# Mutating a minibinder against a Klebsiella synthase

A histidine on a helix stands out among the mostly nonpolar residues of this site on 2-amino-3,7-dideoxy-D-threo-hept-6-ulosonate synthase from Klebsiella pneumoniae. All structures and binding outcomes here are computed predictions, not assay measurements.

Target, possibly a single domain: MELGADVIKTRFTGSPEDRLIVEAAGVPVLALGGPKTGIDGYFKFVQHCMQMGAKGVAVGRNITQDPQPAKVVAGLNAIIHENATAEDAYSLYMAK

Starting 82-residue binder: EEEEEEEELLEAIFLDFNDGDKRYFLTIFLYKGKDPGTVTITVEVRGKTFTKEVPAENIRDDESKIRFALSFAKSAVEKIEQ

The binder's first strand pairs with the target backbone at K55, V57 and V59. Its second strand meets target V73 and H81, and its helix lies near target V7 and K9. Each candidate mutates the template, the best design so far.

## Candidate 1: E3D, L9A, F17G, L70K

Binder loop residue L9 touches target I63, and helix residue L70 touches target V7; E3 and F17 lack steady contacts. After these mutations, the binder is predicted to bind far more loosely. No reliable pose emerges, perhaps because three hydrophobic side chains go at once.

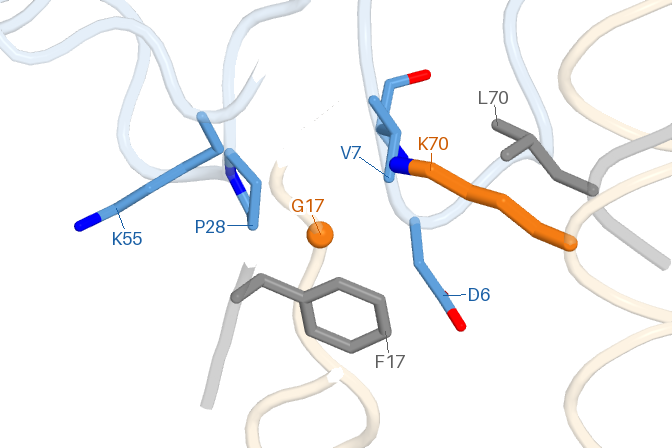
L70K and F17G laid onto the template's pose, with old side chains gray, new ones orange, and target D6, V7, P28 and K55 blue. The close-ups each come from a single predicted structure, whose polar contacts are dashed; the text counts only contacts that most of the models share.

## Candidate 2: E11I, F14N

On the binder's first strand, E11 forms a salt bridge with target K9, while F14 nestles among target V57, V59, V73, L76, N77 and I80. As for this pair, predicted binding ends up far worse. The pose is uncertain; small, polar asparagine probably suits that hydrophobic pocket poorly, though E11I may contribute.

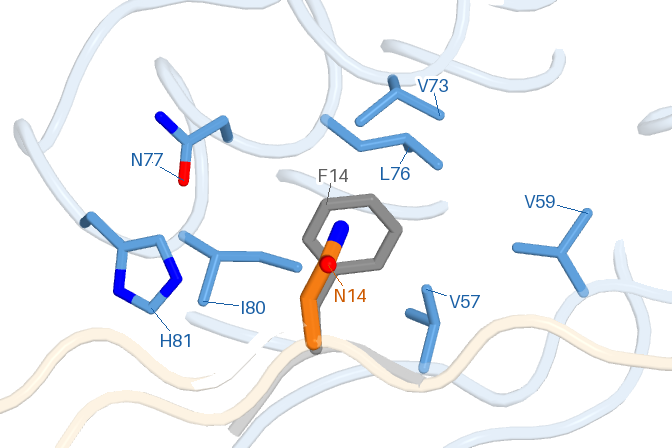
F14N with target V57, V59, V73, L76 and I80.

## Candidate 3: E11A, A73G

Binder E11 pairs with target K9, while helix residue A73 has no steady partner. The predicted effect, judged against the template, is an improvement, and both mutations carry forward. A11 only grazes target V59 and G60, but the pose shifts: binder F17 reaches target P28, I66 reaches target A58, and the L15 backbone hydrogen-bonds to target H81. This reseating may explain the gain.

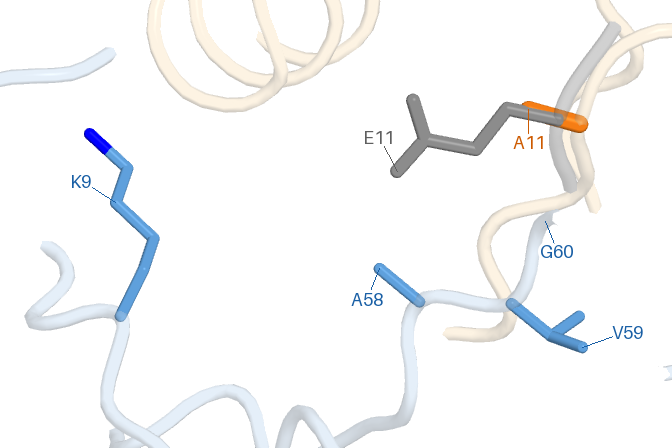
E11A with target K9, A58, V59 and G60.

## Candidate 4: L10E, A11S

Binder L10 and A11, early in the first strand, both brush target G60. After these mutations, the binder is expected to bind more loosely. Their own contacts stay light, but binder L15 and L26 lose their backbone hydrogen bonds to target H81. Added polarity may unsettle the strand's seating.

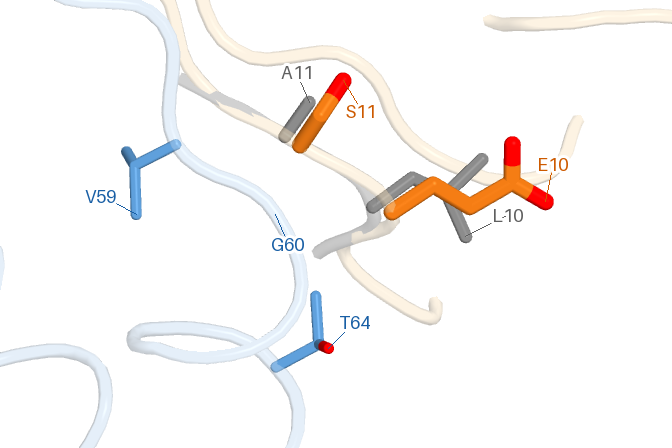
A11S and L10E with target V59, G60 and T64.

## Candidate 5: L26V, E63R

The backbone of binder L26, on the second strand, bonds to target H81, and helix residue E63 now pairs with target K9. As for these mutations, modelled binding ends up far worse. Both interactions fade to glancing contact. Arginine plausibly repels the lysine, although its share is not isolated.

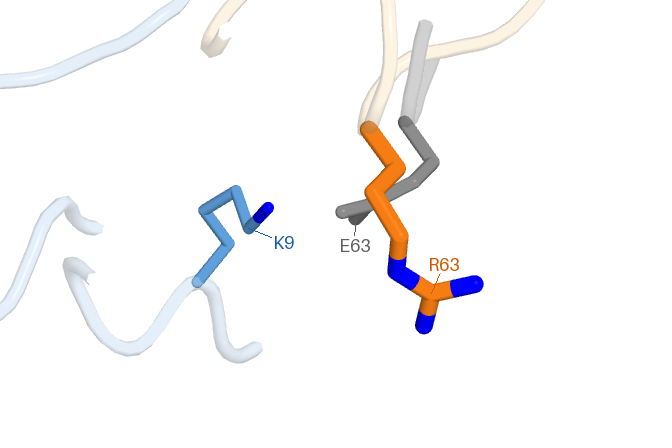
E63R with target K9.

## Candidate 6: L15F, L70F

Binder L15 bonds through its backbone to target H81, and L70 rests against target V7. The predicted effect on binding is a reduction. F15 gives up that bond and meets target V7 and L30, while F70 meets target D6 and V7. Two rings around one valine may crowd each other.

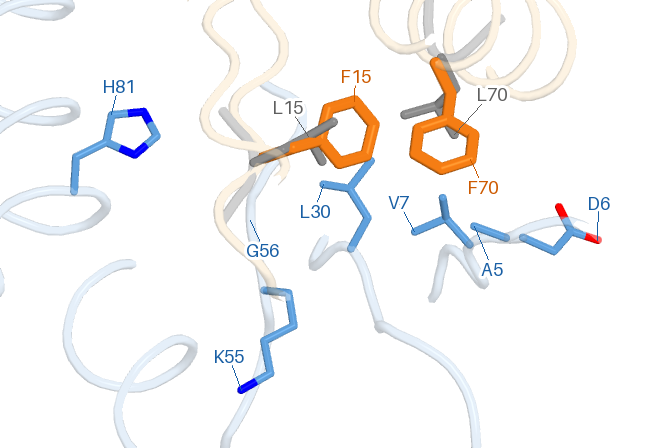
L15F and L70F with target D6, V7, L30 and H81.

## Candidate 7: L26I, S71D

Binder L26 holds target H81 through its backbone; helix residue S71 has no stable contact. After both mutations, predicted binding is looser. I26 loses the hydrogen bond, and D71 skims target L3. Like valine, isoleucine branches near the backbone, which may disturb the local geometry.

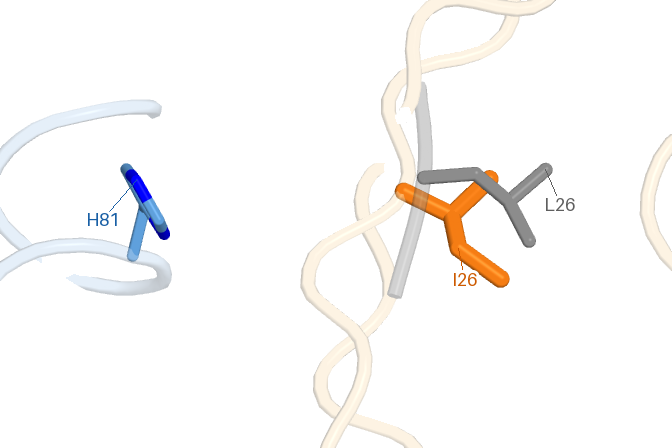
L26I with target H81.

## Candidate 8: L9Q, F17L

Binder L9 lies against target I63, and first-strand F17 against target P28 and K55. As for this pair, computed binding ends up worse. Q9 merely brushes target T64, and L17 target V7 and P28. Thinner packing at both ends of the strand is a plausible cause.

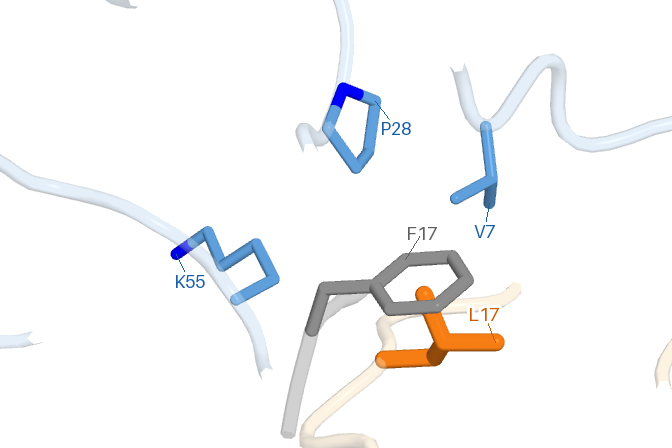
F17L with target V7, P28 and K55.

## Candidate 9: L9F, F17K

The same binder residues, touching target I63, P28 and K55, now take a ring and a positive charge. The expected effect is a large reduction in binding. Without a dependable pose, contacts cannot explain it, though lysine near target K55 could be repulsive.

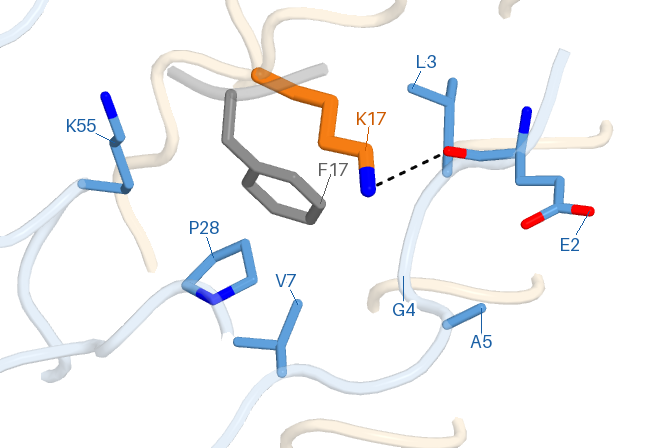
F17K with target L3, V7, P28 and K55.

## Candidate 10: F14W, F29I, D62S, I66V

Binder F14 fills the pocket, and F29 touches target V73. On the binder helix, I66 meets target K9, L32 and A58, while D62 now lacks a partner. After these mutations, the binder is predicted to bind about as before, so the template stays. W14 keeps the pocket and adds a hydrogen bond to target N77, possibly offsetting the reduced packing of I29 and V66.

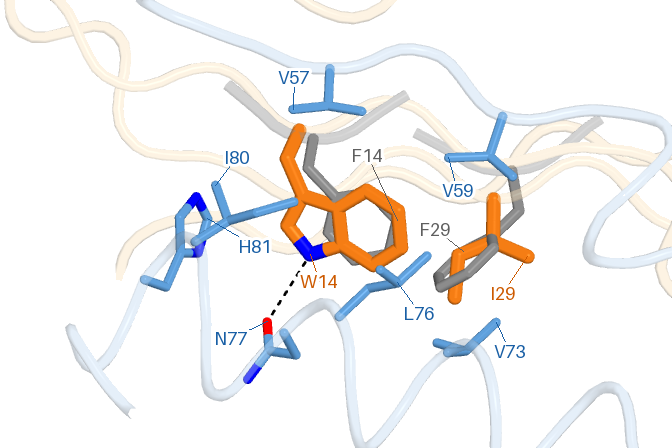
F14W and F29I with target V73, L76, N77 and I80.

## Candidate 11: A11L, F25N

Binder A11 grazes target V59 and G60, and second-strand F25 leans on target H81. As for these mutations, predicted binding ends up better, and both join the template. The new side chains make only light contact, but binder D16 now hydrogen-bonds to target H81, and L15 meets target K55. The benefit may be indirect, since leucine favors strands more than alanine does.

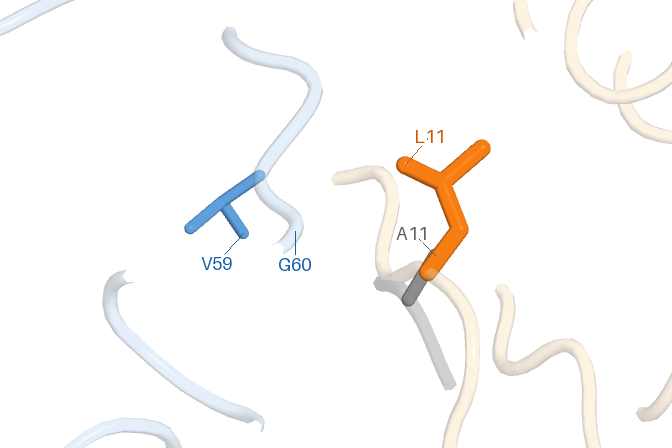
A11L with target V59 and G60.

## Candidate 12: E1S, E63D

The binder's terminal E1 has no lasting contact, and E63 forms a salt bridge with target K9. The modelled effect on binding is an improvement, making this the template. D63 keeps the bridge and also presses against the lysine. The shorter acid may fit more snugly, though E1S could contribute.

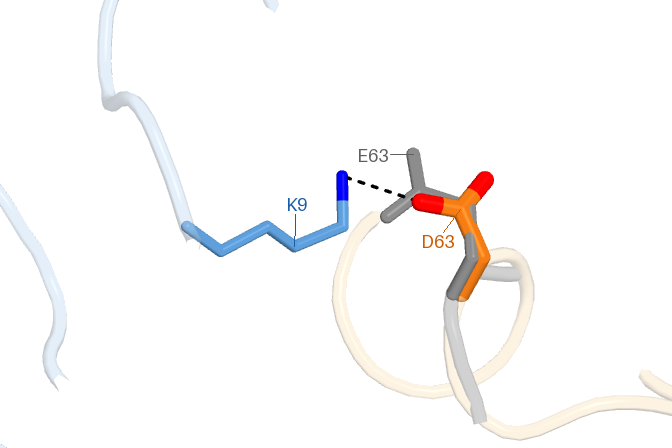
E63D with target K9.

## Candidate 13: L26M, F29L

Binder L26 bonds to target H81, and F29 contacts target V73. After these mutations, expected binding is about the same, and the template stands. Both interactions survive, suggesting that methionine preserves the backbone geometry and that the valine needs no aromatic partner.

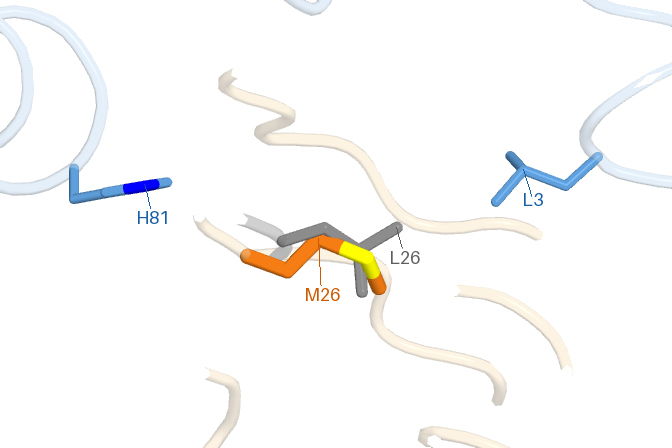
L26M with target L3 and H81.

## Candidate 14: D16M, D63Y

Binder D16 hydrogen-bonds to target H81 and the K55 backbone; D63 pairs with target K9. As for replacing both acids, predicted binding ends up worse. M16 keeps the backbone pairing but trades H81 for packing against target M50 and K55. Y63 touches the target's K9 without a salt bridge, probably a costly loss.

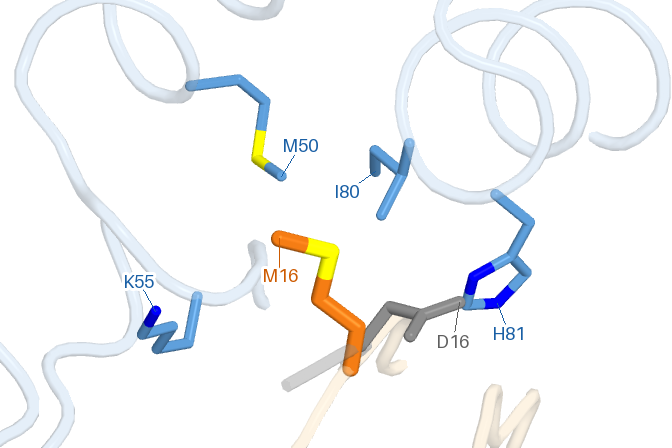
D16M with target M50, K55, I80 and H81.

## Candidate 15: L15F, D16I, R67D, F68N

Binder L15 touches target K55, and D16 bonds to target K55 and H81. On the binder helix, R67 skims target K9 and F68 has no steady contact. The computed effect on binding is an improvement, and all four carry forward.

F15 spreads across target V7, P28, L30 and K55, I16 keeps only the backbone pairing, and D67 adds a salt bridge to target K9. Charge reversal plausibly helps, and F15 may fit better beside binder L70 than beside F70, but neither is isolated.

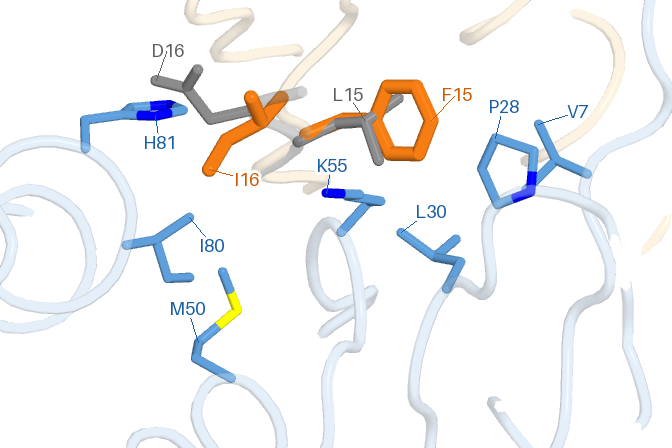
L15F and D16I with target V7, P28, L30, K55 and H81.

## Candidate 16: L11Y, A12E, F14M, I66G

Binder L11 touches target V59, A12 pairs with that valine's backbone, F14 occupies the pocket, and I66 contacts target K9, L30 and A58. After these mutations, the binder is predicted to bind far more loosely. The strand slips by two residues, pairing M14 with target V59 and I16 with target V57, while Y11 and G66 lose their packing. Removing the ring and the helix's support may let the strand slide.

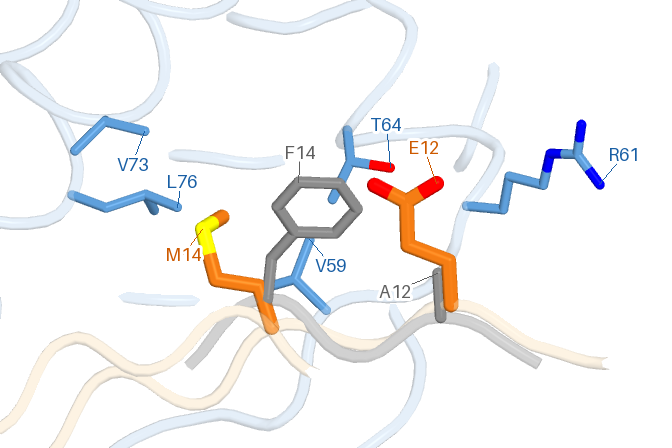
F14M and A12E, with the template laid onto the new pose, beside target V59, R61, T64 and V73.

## The resulting design

Candidate 15 is the best overall, with a confidently modelled interface and far better predicted binding than the start. It carries E1S, E11L, L15F, D16I, F25N, E63D, R67D, F68N and A73G.

Final sequence: SEEEEEEELLLAIFFIFNDGDKRYNLTIFLYKGKDPGTVTITVEVRGKTFTKEVPAENIRDDDSKIDNALSFGKSAVEKIEQ

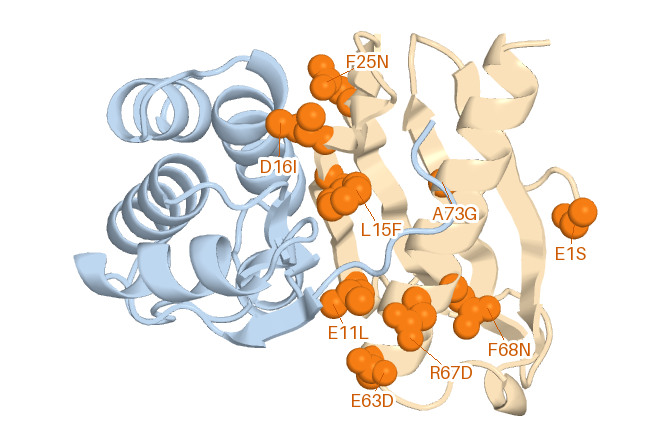
The final complex, with the target pale blue, the binder pale orange and side chains that differ from the start as orange spheres.

## What this target wants

The predictions favor a binder strand whose positions 12, 14 and 16 pair with target V59, V57 and K55. They favor an aromatic residue at 14 for the pocket, with hydrophobic support from binder L9, L11, I13, F15, I66 and L70, and phenylalanine or leucine at 29. Aspartates at 63 and 67 suit target K9, while leucine or methionine at 26 can preserve the backbone bond to target H81.

Because mutations come in groups, the cautions are inferences. The predictions disfavor a nonaromatic residue at 14, loss of the acid at 63, valine or isoleucine at 26, replacement of L9, and phenylalanines at both 15 and 70.